Minibinder variants against an Ig-like domain-containing protein

The target is an Ig-like domain-containing protein from jawed vertebrates (Gnathostomata), and the sequence used may be a single domain of it. The site spans several strands and nearby loop residues, mixing hydrophobic side chains with polar and charged ones.

Target sequence: MVSLVCSNVSPSLPLSLVPAPPRFTKVPVDQIGVSGGVVSFVCQATGDPKPRVSWNKKGKKVNSQRIETIEFDEGAGAVLRIQPLRAPRDENIYECVAENSEGEVNVNAKLSIIRGESLDGAS

Starting minibinder, 87 residues: NIYVIIVIIILKKMNMKNAKKIYRKIMKVMEKIMKKIKSKKEMKLKKRLDLAYILAQHAYQQYQTRPSSSNFNAIKLKIKKFIKVAQ

Backbone model:
Amino acid sequence: MVSLVCSNVSPSLPLSLVPAPPRFTKVPVDQIGVSGGVVSFVCQATGDPKPRVSWNKKGKKVNSQRIETIEFDEGAGAVLRIQPLRAPRDENIYECVAENSEGEVNVNAKLSIIRGESLDGAS
Amino acid sequence: NIYVIIVIIILKKMNMKNAKKIYRKIMKVMEKIMKKIKSKKEMKLKKRLDLAYILAQHAYQQYQTRPSSSNFNAIKLKIKKFIKVAQ
């Protein structure tokens, strides 16, 4: 039933202006990284107003020169990048939070790190 | 740039039967392209390439979760975006 939205909406109010809480359009995937390597988690949300996306480490702000946040989509998307990976320090659950004036949503992704070539885990 | 040409050639060989093998090869070459600009004053280009690389990686993760021709074509599209930025 969209008749109220399509037929009864003011002609001057486009649907893109209807307030909506955030929802994720890209969710991070649990990752297995290699020690000394790199990992990236992707998160993106939509909503009106356009939400802001941020990354946390178990509710703490990520704060390391090895950890970079790359924003995209005017802040509605963010990549968390860790380079180089150091085990066990970087093994954790990372949280993506999307927030606007209409609400807040979050999603978690787990990072596991295996040792590199010295163990030859695939042999 | 030779590495960009290599990515283009390898991408033409990619199909759903060899997706994993070809994807891994392409991502390795793309990593080499990204490393070459690390010491330059090209921070904007580096960030654009990093983002394009990461989005290609995410597209592959989506394909692994739900193998479909739509998700497969998304991988190729994101790799093509990387190539365009790198040229």

All structures and binding effects described here are computed, and none is measured.

The starting binder meets the target through helix 3. Binder L51 rests against target F72, I54 against target S40 and V79, and L55 against target V42. Binder H58 contacts target K26 and V42 and hydrogen-bonds to the V27 backbone, while binder Q61 contacts target V29 and hydrogen-bonds to Q31. Every change is made in the binder, and each variant is compared with its parent, the best design up to that point.

1. The change modeled here is T65Q, and it appears to enhance binding. Binder T65, in helix 3, has no stable contact with the target, whereas glutamine lies against target V29 in a loop. The longer side chain probably spans a gap that threonine cannot. T65Q is carried forward.

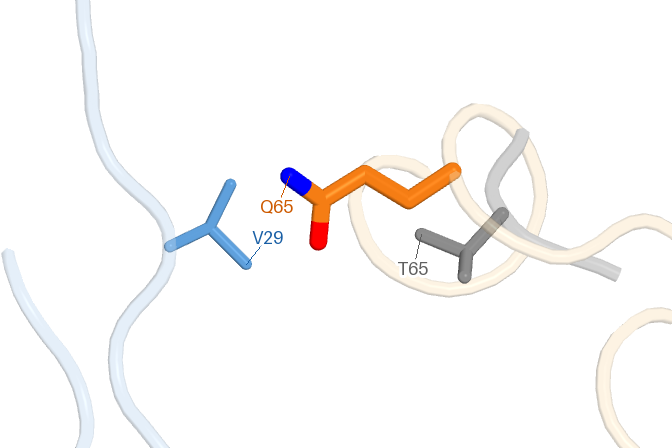
T65Q beside target V29, with the old side chain in gray, the new one in orange and the target residue in blue. In every panel, a dashed line is a polar contact in that particular model; a bond that most other predictions lack is treated as absent in the text.

2. Computationally, the binder carrying H58L binds far less favorably than the parent. Histidine sits against target K26 and V42 and hydrogen-bonds to the V27 backbone; with leucine, the binder cannot be placed reliably. Leucine has neither the flat ring nor its polar nitrogens, and either loss could be responsible. H58 stays.

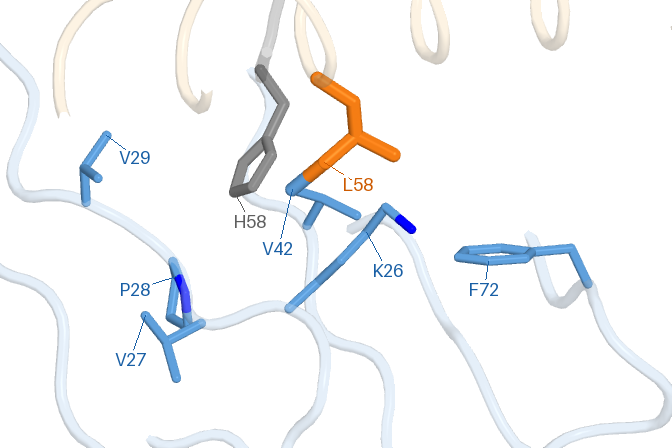
H58L with target K26, V27, P28, V29, V42 and F72.

3. Variant Q65F, assessed against the target, shows a predicted loss in affinity. Phenylalanine contacts target I32 in place of V29, the binder shifts, and its H58 loses both the contact with target K26 and the bond to the V27 backbone. The bulky ring may fit only in a less favorable arrangement. The parent keeps Q65.

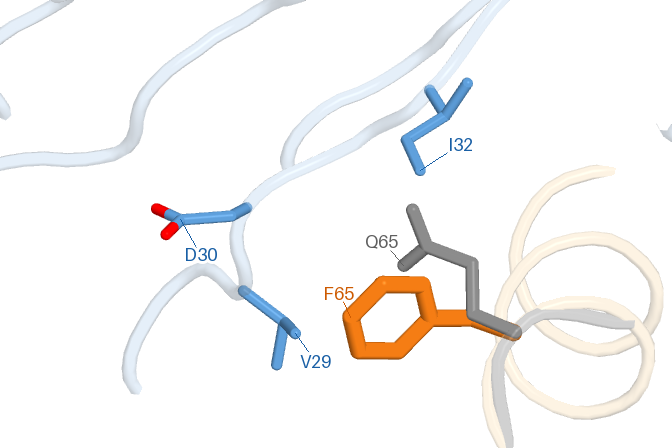
Q65F with target V29, D30 and I32, the old binder laid onto the new pose.

4. Modeling Q62M suggests that it enhances binding. Binder Q62, in helix 3, only grazes target V27 and V29, while methionine settles against V29 and Q31, where a flexible nonpolar chain plausibly fits better. The binder also moves: its Q57 gains a hydrogen bond to target R81, Q61 bonds to the target V38 backbone, and H58 meets target S40. Binder I54 leaves target V79, and H58 gives up target K26 and the V27 bond, so those contacts seem dispensable. Q62M is kept.

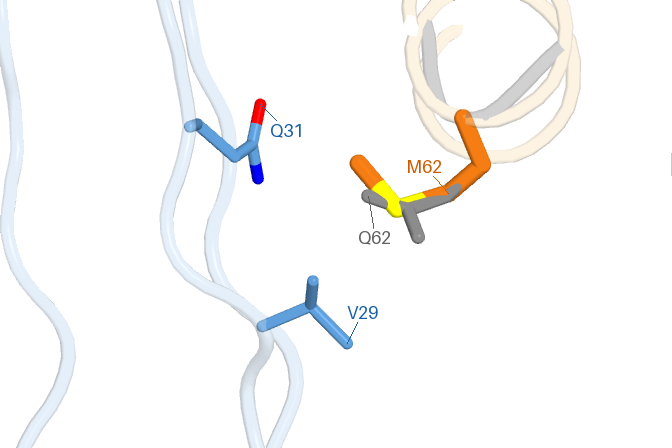
Q62M with target V29 and Q31, the old binder laid onto the new pose.

5. In the computation, the binder carrying L51E compares very unfavorably with the parent. Leucine lies against the ring of target F72, and the glutamate variant yields no dependable bound arrangement. A likely cause is the cost of stripping water from a charged group beside an aromatic surface. L51 stays.

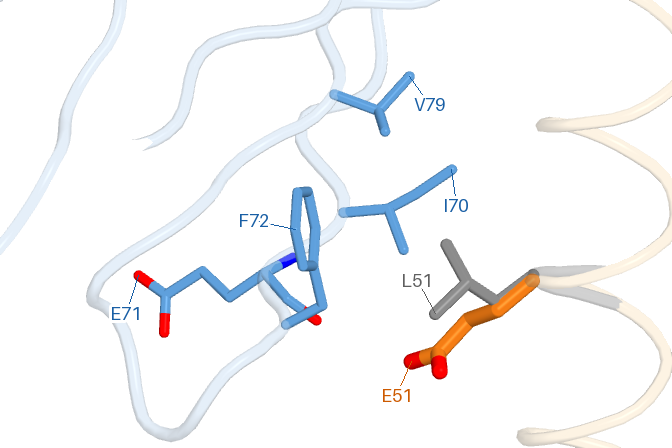
L51E laid onto the earlier design's pose, with target I70, E71, F72 and V79.

6. Variant Q61W gives a large predicted loss in affinity. In the parent, glutamine hydrogen-bonds to the backbone of target V38 and S40; with tryptophan, the binder's position is uncertain. The large indole probably cannot fit this close to the backbone or reproduce the amide's bonds. The change is dropped.

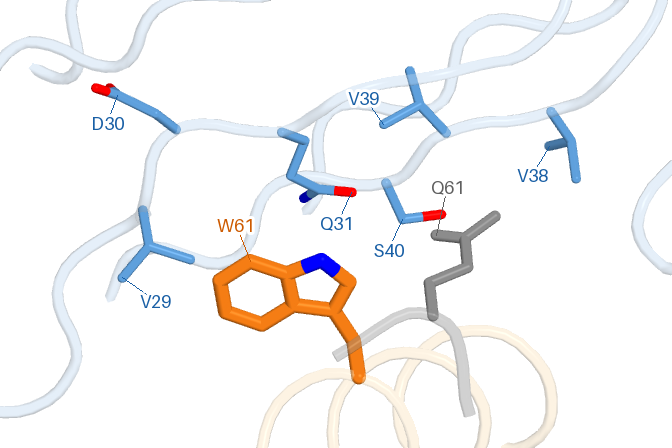
Q61W among target V29, D30, Q31, V38, V39 and S40.

7. The modeled change is D50K, and it appears to strengthen binding. Aspartate at this helix 3 position makes no lasting contact, but lysine forms a salt bridge with target E68, presumably helped by both its reach and its reversed charge. Binder I54 also gains target I70 and binder Q57 gains target V38, while M62 loses target Q31. D50K is carried forward.

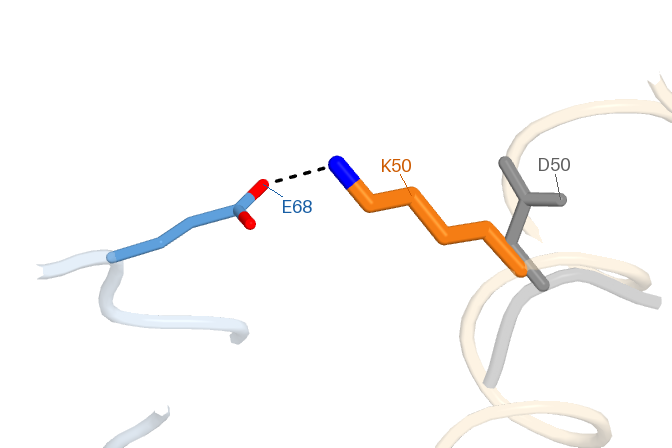
D50K with target E68.

8. Computationally, the binder carrying K20Q binds comparably to the parent. Binder K20, in helix 2, forms a salt bridge with D120 near the target's C-terminus, and glutamine only brushes that residue. The bridge seems to contribute little. The parent is unchanged.

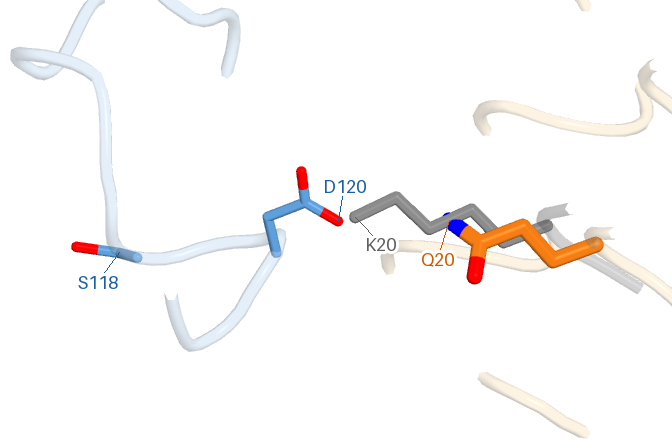
K20Q with target S118 and D120.

9. Variant L51Q, assessed against the target, shows a large loss in predicted affinity. Glutamine still lies against target F72. Binder H58 gains target F41, and binder Q61 trades its bond to the target V38 backbone for one to Q31. These contacts alone do not explain the drop, but together with L51E it suggests that F72 needs a nonpolar partner. L51 is retained.

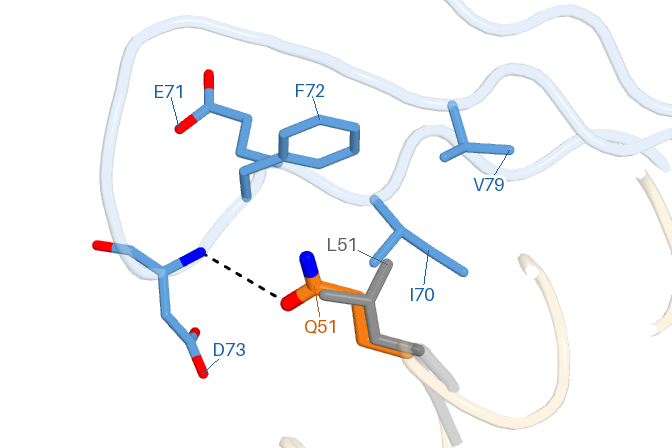
L51Q with target I70, E71, F72, D73 and V79.

10. When Q57E is modeled, it appears to enhance binding. This helix 3 position keeps its contact with target V38, and its hydrogen bond to target R81 becomes a salt bridge. Adding a complementary charge with almost no change in shape is the likely benefit. Binder Q61 moves its bond from the target V38 backbone to Q31, which binder M62 also touches again. Q57E joins the parent.

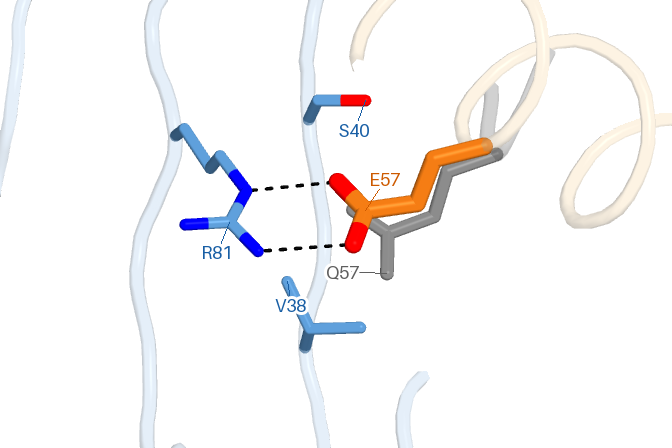
Q57E with target V38, S40 and R81.

11. The binder carrying I54E is computed to bind much less favorably than the parent. Isoleucine nestles among target I70, V79 and R81. Glutamate forms a salt bridge with R81 but loses V79 and sits near the negative target E68. Binder K50 comes close to the positive R81, and binder H58 loses its hydrogen bonds to target S40. Repulsion and a charge in nonpolar surroundings probably outweigh the new bridge. The change is dropped.

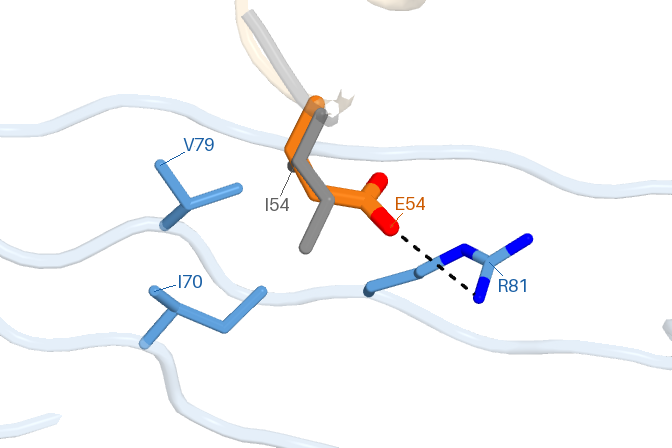
I54E with target I70, V79 and R81.

12. Variant R24E shows essentially no change in predicted affinity. Binder R24, in helix 2, forms a salt bridge with target D120, while glutamate has no persistent contact. Tolerance of a charge reversal suggests that this pairing matters little. R24 stays.

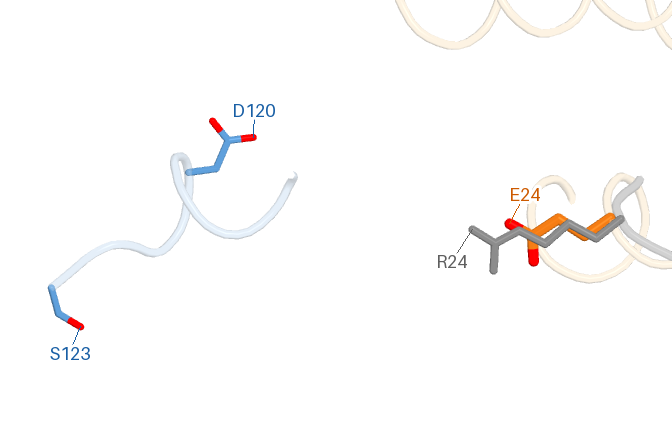
R24E with target D120 and S123.

13. The pair modeled here is L55I/E57D, and it appears to impair binding severely. Binder residue 55 only skims target V42 and V79 as either leucine or isoleucine. Aspartate keeps the salt bridge to target R81 but loses V38. Binder Q61 also loses its bond to target Q31, and M62 its contact with target V29. The shorter acid or the β-branched isoleucine could unsettle the helix, but their effects cannot be separated. Neither is kept.

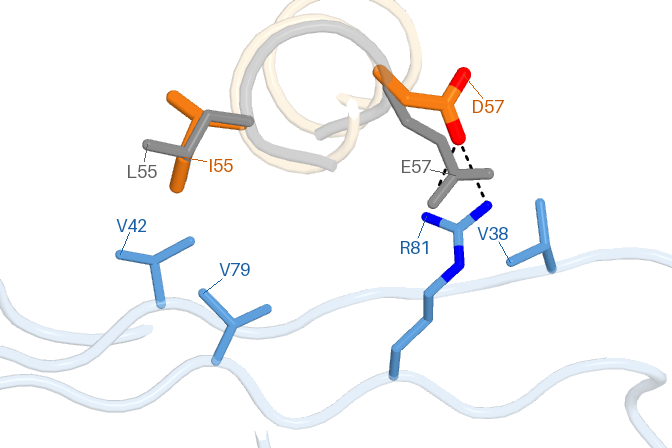
L55I/E57D with target V38, V42, V79 and R81.

14. Computationally, the binder carrying R24W binds about as well as the parent. The salt bridge to target D120 disappears, and tryptophan finds no steady partner. Binder H58 rests against target S40 instead of hydrogen-bonding to it, with no apparent net cost. The parent stands.

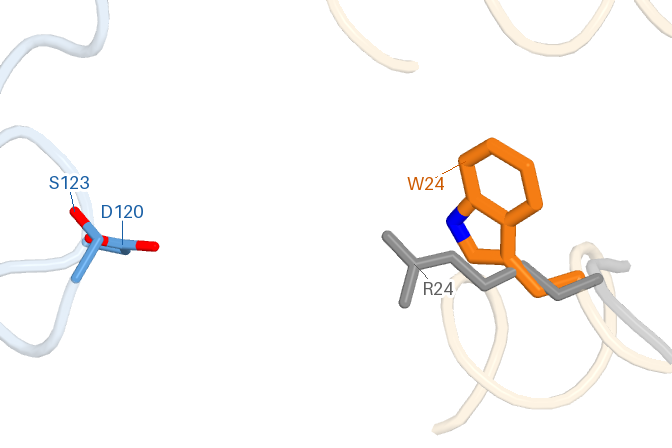
R24W with target D120 and S123.

15. Variant R24S, assessed against the target, leaves predicted affinity about the same. Serine likewise gives up target D120 and makes no stable contact. With acidic, aromatic and small side chains all tolerated, binder position 24 seems peripheral to the interface. R24 is retained.

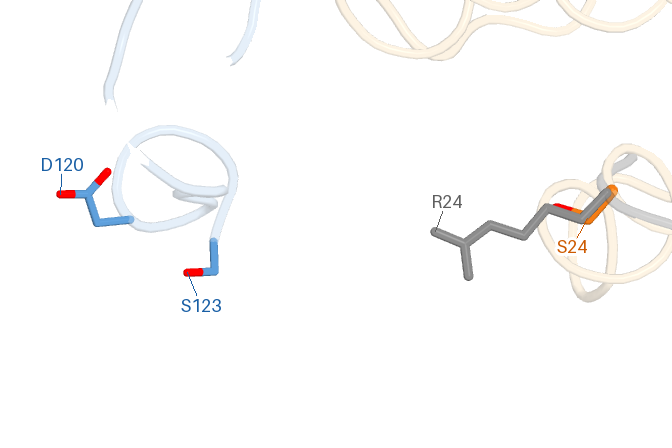
R24S with target D120 and S123.

16. The modeled changes are I54V/Q61N, and together they appear to enhance binding. Valine keeps target I70 and R81 but loses V79. Binder Q61 touches target V39 and hydrogen-bonds to Q31 and S40, whereas asparagine bonds to the target V38 backbone. Binder L51 gains target I70, although binder K50 nears the like-charged target R81 and M62 loses target Q31. Smaller side chains of similar chemistry may seat the helix better, but neither change can be credited alone. Both are carried forward.

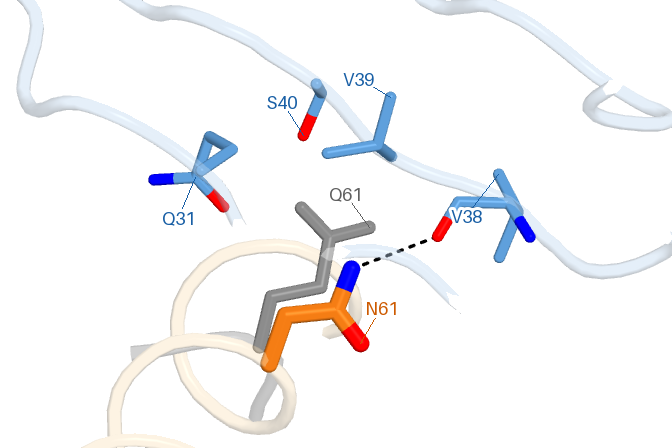
Q61N with target Q31, V38, V39 and S40.

17. The binder carrying Q65N is computed to bind comparably to the parent. Glutamine hydrogen-bonds to target Q31, while asparagine lies against target I32 and bonds to its backbone. One polar contact apparently substitutes for the other. Q65 stays.

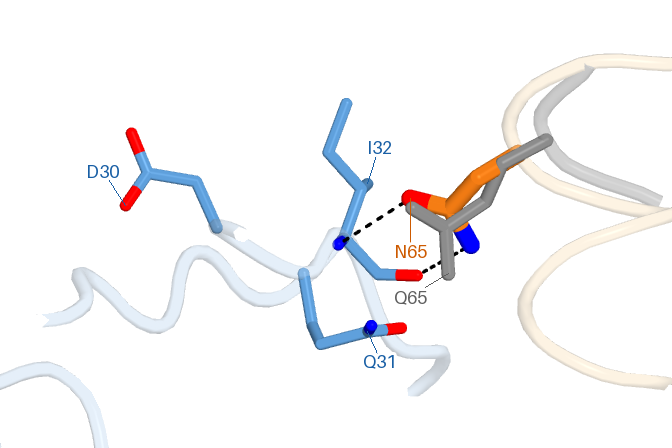
Q65N with target D30, Q31 and I32.

The best design overall is variant 16, which carries D50K/I54V/Q57E/Q61N/Q62M/T65Q. It is predicted to bind far better than the start, and its interface is modeled with confidence.

Final sequence: NIYVIIVIIILKKMNMKNAKKIYRKIMKVMEKIMKKIKSKKEMKLKKRLKLAYVLAEHAYNMYQQRPSSSNFNAIKLKIKKFIKVAQ

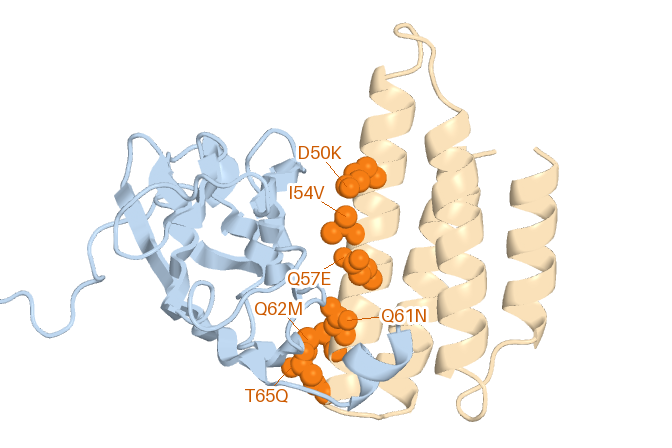
The final complex, with the target in pale blue, the binder in pale orange and the side chains that differ from the start as orange spheres.

The predictions favor an interface carried by binder helix 3. At one end they call for nonpolar side chains: L51 against target I70 and F72, and valine or isoleucine at 54 against target I70 and R81. Complementary charges flank these, with binder K50 pairing with target E68 and binder E57 with target R81. In the middle, binder L55 and H58 cover target V42, H58 hydrogen-bonds to target S40, and an amide at binder 61 reaches the target V38 backbone. At the other end, the predictions favor methionine at 62 against target V29, and glutamine or asparagine at 65 near target Q31 and I32.

In the binder, they disfavor glutamate or glutamine at 51, glutamate at 54, leucine at 58, large aromatics at 61 and 65, and the L55I/E57D combination. Salt bridges from helix 2 to target D120 bring little predicted benefit.